User: What surface does this nanobody cover on its target, a MepB family protein from Aquimarina?

Target: MCILTISDPTVLWLKEQVYDSCGFELTAYQEEEESSAYCAARFKLNGKTTIFRKAKITPKKTGQFVTVWKRNEKGVTVPFQETDQIDLVVIFVASGHQKGTFIFPGRILIEKKIISSAHIEGKRGIRVYPPWDAPKSKQAIQTQKWQCLYFVSLDSLLTTEIEQLKKKYK

Starting nanobody: QVQLQESGGGLVQAGGSLRLSCAVSGIDDDPDLMYWYRQAPGKQRELVAIISFDGSPKYADSAKGRFTISRDNTKNTVYLQMDNLKPEDTAVYYCNADDDDFNYWGQGTQVTVSS

Folding the sequences together gives this model.
Amino acid sequence: MCILTISDPTVLWLKEQVYDSCGFELTAYQEEEESSAYCAARFKLNGKTTIFRKAKITPKKTGQFVTVWKRNEKGVTVPFQETDQIDLVVIFVASGHQKGTFIFPGRILIEKKIISSAHIEGKRGIRVYPPWDAPKSKQAIQTQKWQCLYFVSLDSLLTTEIEQLKKKYK
Amino acid sequence: QVQLQESGGGLVQAGGSLRLSCAVSGIDDDPDLMYWYRQAPGKQRELVAIISFDGSPKYADSAKGRFTISRDNTKNTVYLQMDNLKPEDTAVYYCNADDDDFNYWGQGTQVTVSS
């Protein structure tokens, strides 16, 4: 019997309460030290290369902040790159009783210039806006709008939410 | 209009110290990440240090143990304390602010370290 050891409590909760219920197989779990303050991990979910982060609420700004960086061979903190072949970036968010995940396909983050492409450097950190945040600037509202296309609430884990998860991970 | 203005550069002898400042104006909220980069003549711009909204720093290997990045959000200013300077630290140093939808650069300040 192969025992998967998941050290991060949030990823463990996701596996036991969400991924197992969806019939998703989580393998190759590894913590990532470079963003450890954001519960950074990497794993395969149904064979898809997945980068995991837990975002942080900040006291002065709407939304939650999360780093999406790595340390390269030269010891420099850099954005993720298209050549990293990331299938999904999963960002867990929570505020009080509310929780959920953004499930971003790698291709979308390349399109949004968050993951680097050949001539466009990505970002080392981003702000995410779950549906319960009310950002006020025009740009934050537009960011929330596209991000929430990839959001699934995890408050109740009803059949509807499980089906939404299956579609987002498909 | 967001503006970043570096200051504190100059000529210094090897082993000396300088403190760079980057004043940020025209911004409503503190940037989540602030950066110092440098560019020596004929070389590509390289990252020196990063500071997060909460004051948590990251350094390039060339800066570790000699440079300290800090921020004062009440003054909207980011600092780079550079100690034990070497001639290879000679470069134009740039401040950079990165926010969700915006990426702002300063004009740079020259640091010249003589032997």
């Amino acid at each position: 019997m192969c025992i998967l050891t998941i050290s991060d409590p949030t990823v463990l909760w996701l596996k036991e309460q969400v991924y197992d219920s969806c019939g998703f197989e989580l393998t190759a779990y590894q913590e990532e030290e470079e963003s450890s303050a954001y519960c950074a991990a990497r794993f395969k979910l149904n064979g898809k290369t997945t980068i995991f982060r837990k975002a942080k609420i900040t006291p002065k700004k709407t939304g939650q902040f999360v780093t999406v960086w790595k340390r390269n061979e030269k010891g420099v903190t850099v954005p993720f790159q298209e050549t990293d072949q990331i299938d999904l970036v999963v960002i867990f968010v929570a505020s009080g009783h509310q929780k959920g995940t953004f499930i971003f396909p790698g291709r979308i983050l390349i399109e949004k210039k968050i993951i680097s492409s050949a001539h466009i450097e990505g970002k080392r950190g981003i702000r995410v806006y779950p549906p319960w945040d009310a950002p006020k600037s025009k740009q934050a509202i537009q960011t929330q709008k596209w991000q929430c296309l990839y959001f699934v609430s995890l408050d109740s884990l009803l059949t509807t939410e499980i089906e939404q998860l299956k579609k987002k991970y498909k | 209009q967001v503006q970043l203005q570096e200051s504190g550069g100059g000529l210094v002898q090897a082993g000396g110290s300088l403190r760079l400042s980057c004043a940020v104006s025209g911004i409503d909220d503190d940037p989540d990440l602030m950066y110092w980069y440098r560019q020596a003549p004929g070389k590509q711009r390289e990252l020196v240090a990063i500071i997060s909204f909460d004051g948590s720093p990251k350094y390039a290997d060339s800066a570790k143990g000699r440079f300290t990045i800090s921020r004062d959000n009440t003054k909207n200013t980011v600092y780079l304390q550079m100690d034990n300077l070497k001639p290879e630290d000679t470069a134009v140093y740039y401040c950079n602010a990165d926010d969700d939808d915006f990426n702002y650069w300063g004009q740079g300040t020259q640091v010249t370290v003589s032997s």

Advisor: It covers strands bearing the target's F65, W69 and R127, and loops bearing K61, K123 and R124, a surface mixing aromatic rings with positive charges. All structures and binding effects here are computed, not measured. Numbering is sequential along each chain, with no antibody scheme, and substitutions are always in the binder.

User: What do D30P, D54L and D100T do together?

Advisor: D30 in CDR1 hydrogen-bonds through its backbone to target K61, D54 in CDR2 has no steady partner, and D100 in CDR3 hydrogen-bonds to target K123 and Y129. Predicted binding is essentially unchanged, so the starting design stays. P30 keeps the backbone bond, L54 meets target T58, and T100 shifts to target I126 and the R127 backbone. Gains and losses may cancel.

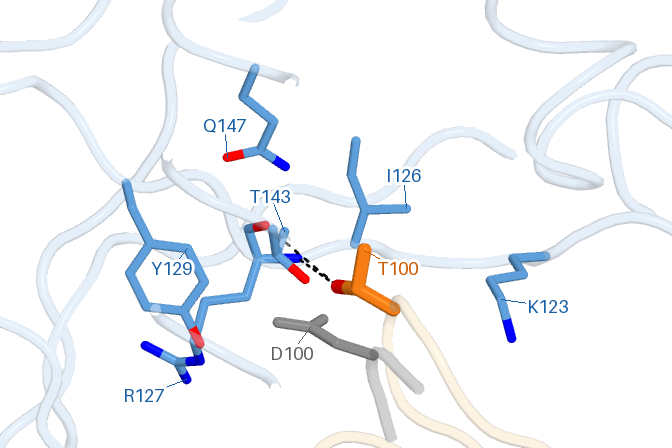
D100T near target K123, I126, R127 and Y129, with the old side chain gray, the new one orange and target residues blue. In every panel, a dashed line is a polar contact in that particular model; the text counts only contacts that most of the models share.

User: What about D32Y?

Advisor: D32 in CDR1 forms salt bridges with target K61 and R127 and rests against F65. This variant is a much poorer predicted binder. Tyrosine reaches target Y38, T58 and F65, which apparently cannot make up for the lost charge pairing.

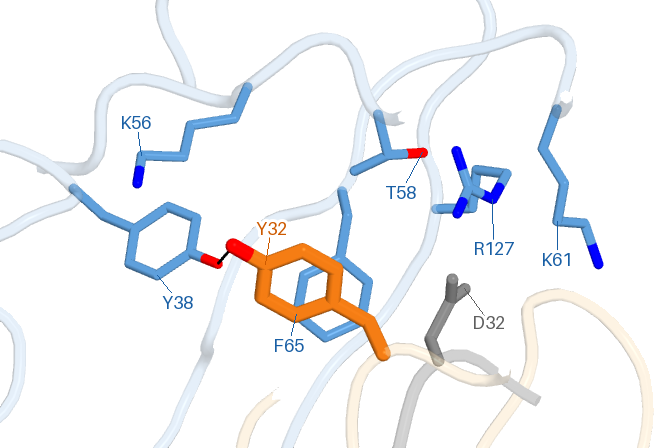
D32Y among target Y38, T58, K61, F65 and R127.

User: And D32Y combined with Y35E and D100G?

Advisor: Besides the contacts of D32 and D100, this involves Y35 in CDR1, which lies against target R124. Predicted binding is reduced. Y32 has no steady partner and E35 only grazes R124, while G100 bonds to the target R127 backbone. A new salt bridge from binder D101 to target K61 may soften the loss.

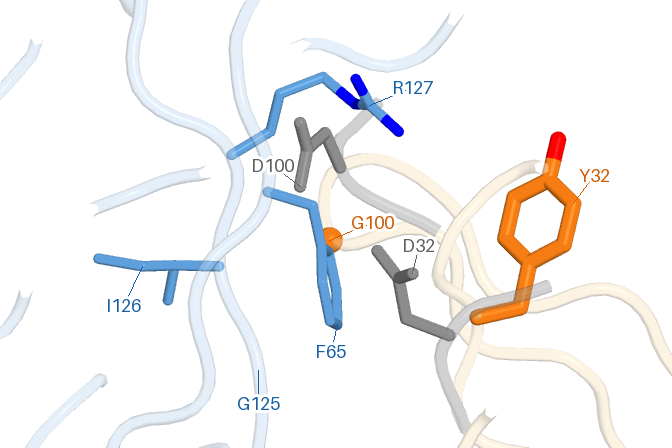
D100G and D32Y near target F65, I126 and R127, with the old binder laid onto the new pose.

User: How do I50K, K58Y and D99N fare?

Advisor: In CDR2, I50 touches target W69 and T77, while K58 pairs with target E34 and touches W69. D99 in CDR3 pairs with target K61. The combination is predicted to be very harmful. The binder cannot be placed reliably, so contacts cannot identify a cause.

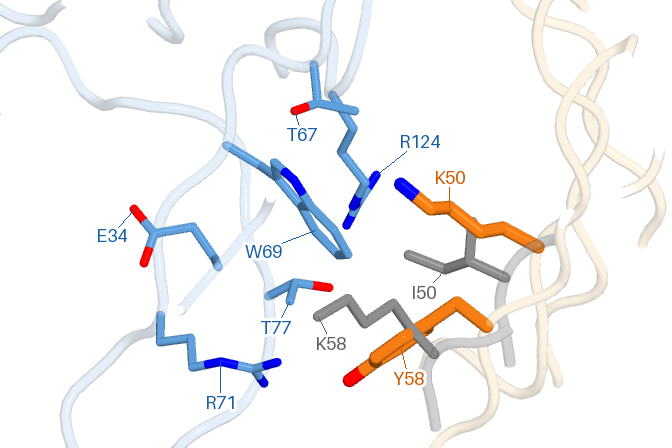
K58Y and I50K with target E34, W69, R71 and T77.

User: What happens with L33N alone?

Advisor: L33 in CDR1 nestles against target F65, W69 and R124. Predicted binding is sharply reduced, and no dependable binding arrangement emerges. A polar amide probably suits this aromatic patch much less than leucine does.

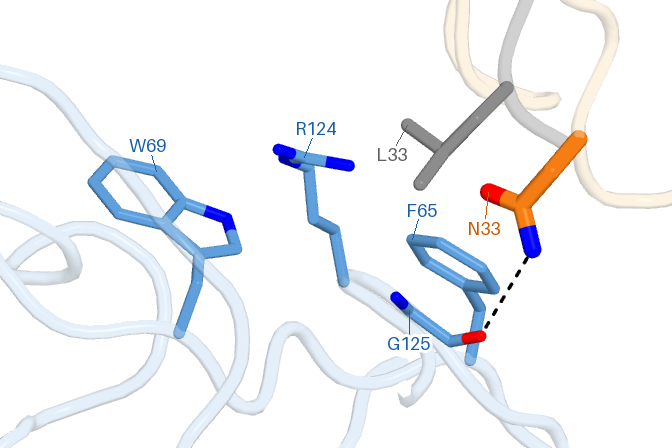
L33N with target F65, W69, R124 and G125.

User: What about F53I, K58D and D100T?

Advisor: F53 in CDR2 lies against target T58 and F65, K58 pairs with target E34, and D100 bonds to target K123 and Y129. This variant is a better predicted binder and becomes the best design so far. I53 retains the F65 contact, D58 forms a salt bridge with target R71, and T100 bonds to the target R127 backbone. The new charge pair may help, but no substitution is isolated.

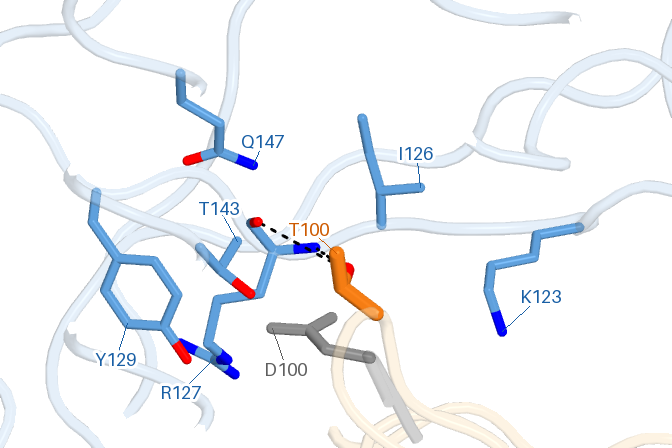
D100T beside target K123, R127 and Y129.

User: On that design, what does D32E do?

Advisor: D32 still bridges target K61 and R127 and touches F65. Lengthening it is predicted to be very harmful. Glutamate keeps those interactions, so the contacts do not explain the result, though the longer side chain may fit with strain.

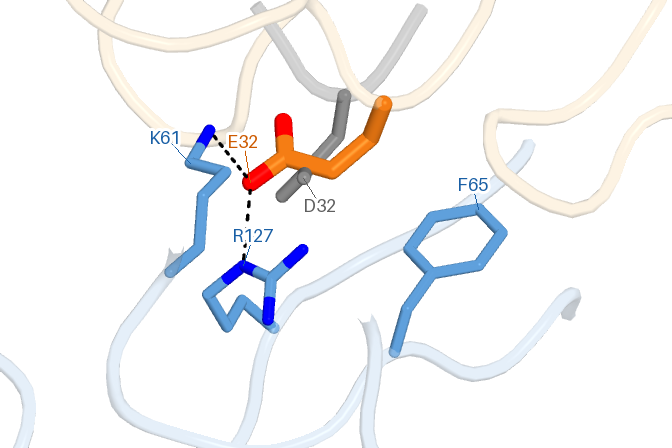
D32E beside target K61, F65 and R127.

User: And D29V?

Advisor: D29 in CDR1 leans on target K61. The substitution is predicted to be harmless, but brings no clear gain and is not kept. Valine makes the same contact, suggesting that charge matters little here.

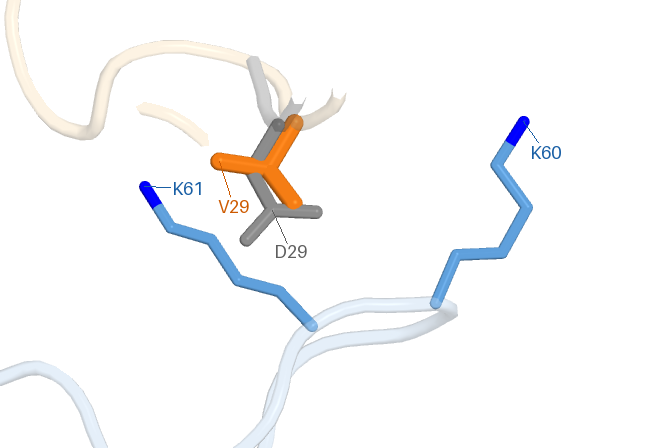
D29V near target K60 and K61.

User: What comes of D29Y, D54E and T100N?

Advisor: D29 touches target K61, D54 now hydrogen-bonds to target Y38, and T100 bonds to the target R127 backbone. The result is a poorer predicted binder. Y29 and N100 keep their partners, while E54 trades Y38 for a salt bridge with target K56. These contacts offer no clear cause.

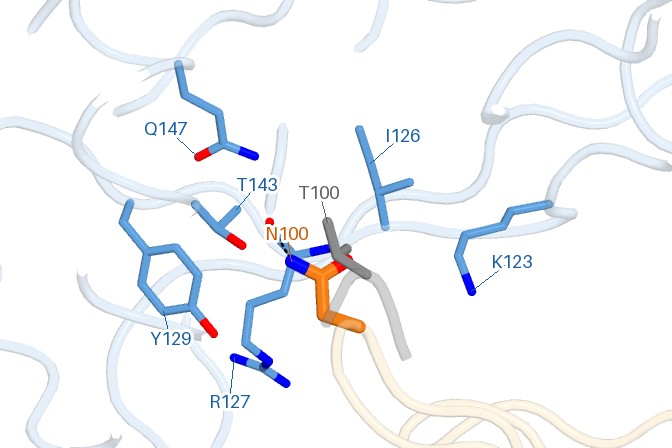
T100N near target K123, I126 and R127.

User: How about D54L, D58N and D98E?

Advisor: D54 bonds to target Y38, D58 pairs with target R71, and D98 in CDR3 pairs with target K123. Predicted binding is about the same, and the variant is set aside. L54 lies against target Y38, K56 and T58, N58 hydrogen-bonds to target R71 and touches W69 and T77, and E98 keeps its salt bridge. Added packing may offset the lost charge pair.

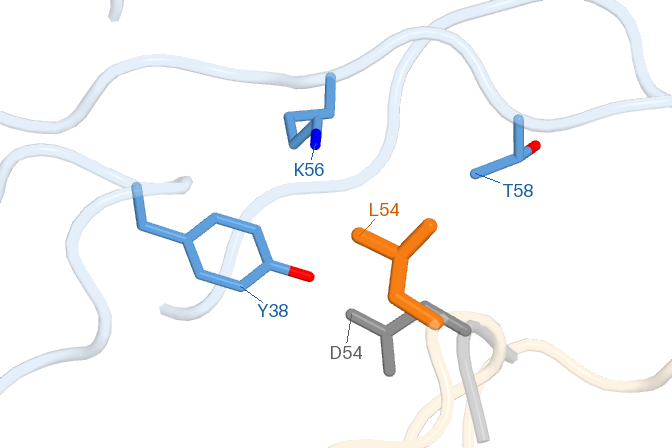
D54L beside target Y38, K56 and T58.

User: What do D32T, D98P and T100L do?

Advisor: D32 pairs with target K61 and R127, D98 pairs with target K123, and T100 bonds to the R127 backbone. Predicted binding is greatly reduced, and the binder's placement is uncertain. Removing acids that face positive charges is a plausible cause, although proline could also distort CDR3.

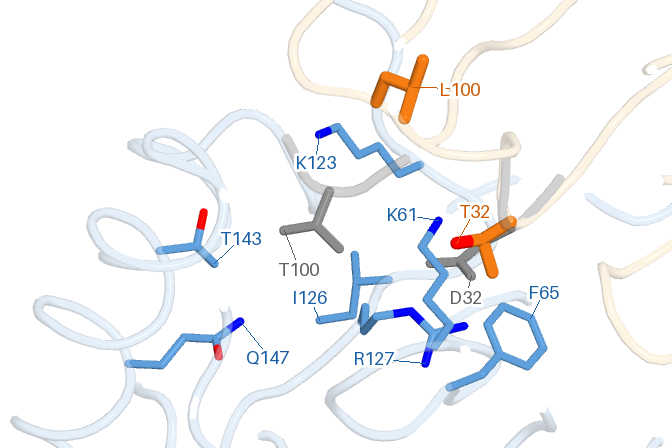
D32T and T100L with target K61, F65, K123 and R127.

User: And D32G, L33F and D99N?

Advisor: Both aspartates pair with target K61, D32 also with R127, and L33 now touches target F65, R124 and G125. This is a far poorer predicted binder. F33 additionally reaches target T67 and W69, but G32 only brushes F65 and N99 keeps just a backbone bond to target K123. The lost salt bridges probably outweigh the extra packing.

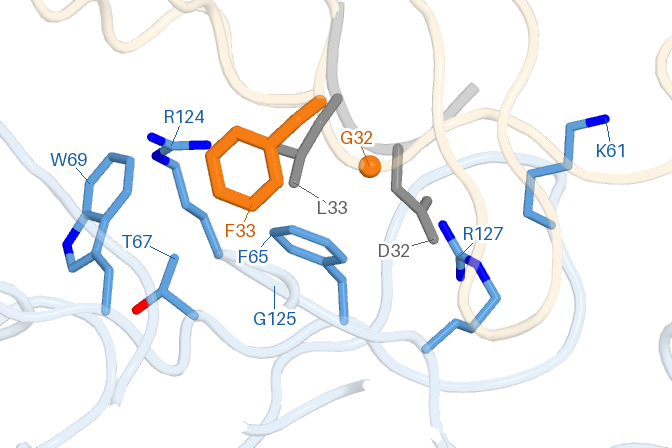
L33F and D32G among target K61, F65, W69, R124 and R127.

User: What does D32N do by itself?

Advisor: It puts a similarly sized, neutral amide where the acid bridges target K61 and R127. That is predicted to be harmful. N32 still touches target F65 and hydrogen-bonds to R127, but the salt bridges are gone. Taken with D32E, this suggests that both charge and length matter.

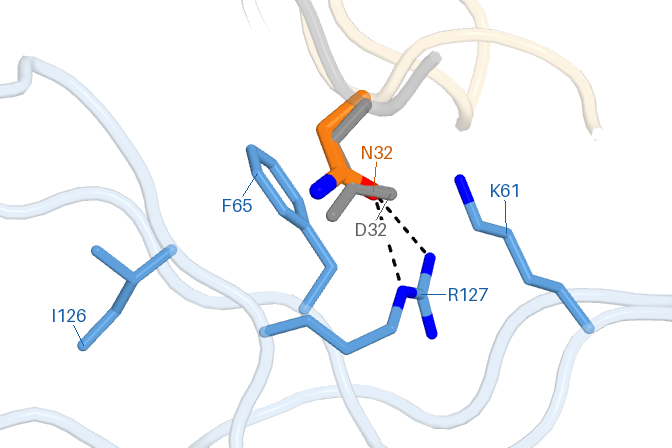
D32N beside target K61, F65 and R127.

User: What about Y35R?

Advisor: Y35 rests against target R124. With arginine there, predicted binding is reduced. R35 brings a positive charge close to that of R124, so repulsion is the likely reason.

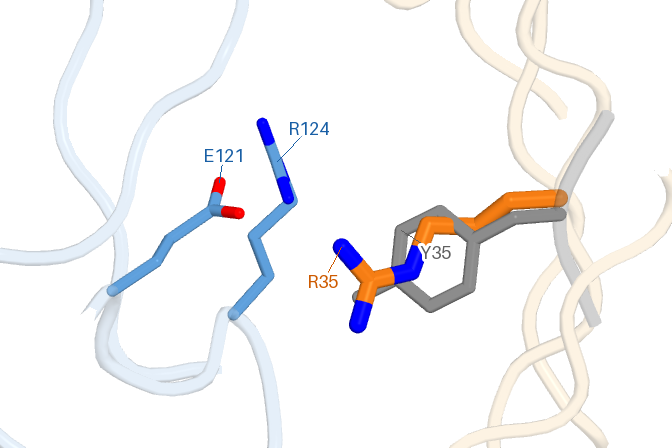
Y35R near target E121 and R124.

User: How does P31D fare?

Advisor: P31 in CDR1 makes only glancing contact with target K61. The variant is a much poorer predicted binder. D31 hardly engages K61 either, and binder D99 loses its salt bridge to that lysine, while I53 and D54 lose target F65 and Y38. Proline may hold the loop in a shape that supports other contacts.

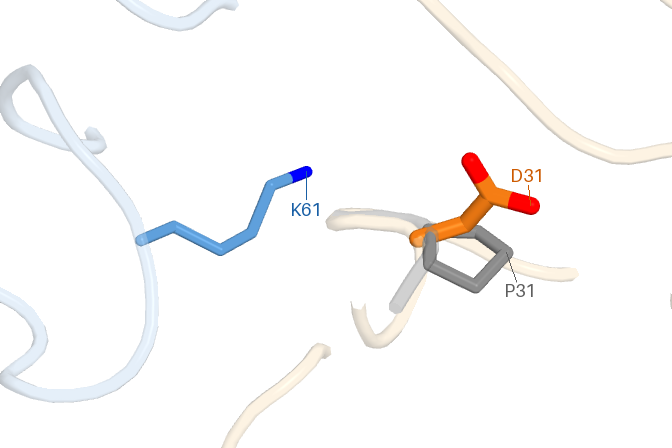
P31D near target K61.

User: What happens with D30P, Y35R and S52E?

Advisor: The D30 backbone bonds to target K61, Y35 lies on target R124, and S52 in CDR2 skims target F65 and W69. Predicted binding is improved, making this the best design so far. P30 keeps the backbone bond, R35 again sits near R124, and E52 hydrogen-bonds to target Y38 and presses against it and F65. Since Y35R alone is unfavorable, the gain probably comes from E52, loop stiffening by P30, or both.

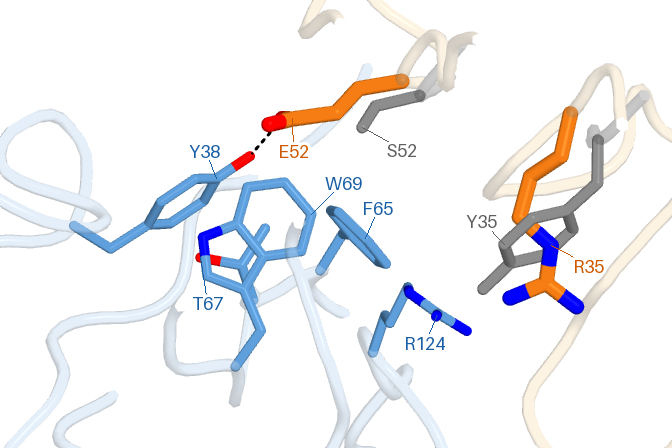
S52E and Y35R among target Y38, F65, W69 and R124.

User: And R35S on that design?

Advisor: R35 sits close to the like charge of target R124. Serine is predicted to be helpful and is carried forward. It makes no steady target contact, so the benefit likely comes from relieving repulsion.

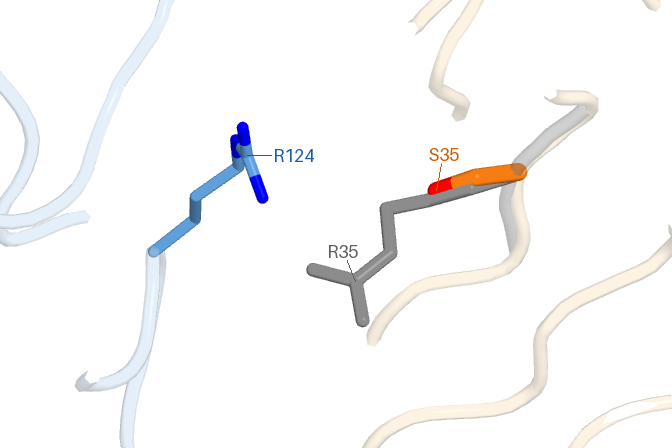
R35S near target R124.

User: Which design is best overall, and what does this target want?

Advisor: The design carrying D30P, Y35S, S52E, F53I, K58D and D100T is best. It is a far better predicted binder than the start, with a confidently modelled interface.

Final nanobody: QVQLQESGGGLVQAGGSLRLSCAVSGIDDPPDLMSWYRQAPGKQRELVAIIEIDGSPDYADSAKGRFTISRDNTKNTVYLQMDNLKPEDTAVYYCNADDTDFNYWGQGTQVTVSS

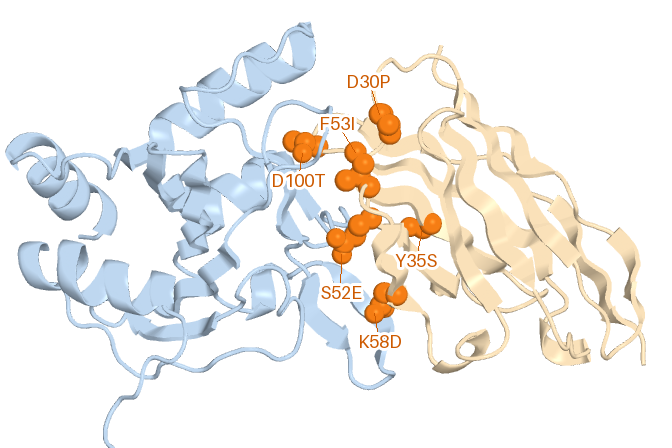
The final complex, with the target pale blue, the binder pale orange and side chains that differ from the start as orange spheres.

The predictions favor acidic side chains facing the target's positive charges. The clearest case is aspartate at binder position 32, pairing with target K61 and R127. Binder D58, D98 and D99 pair with target R71, K123 and K61 respectively, though their individual contributions are not isolated.

They also favor hydrophobic cover for the aromatic patch, with binder L33 on target F65 and, less certainly, I50 on target W69. Binder E52 and T100 supply hydrogen bonds to target Y38 and the R127 backbone, while P31 seems to serve loop shape. Position 29 tolerates valine, and position 35 does better with serine than arginine.

The changes to avoid, by these predictions, are lengthening or neutralizing binder D32, putting a polar amide at 33, replacing P31 with aspartate, and placing a positive charge beside target R124.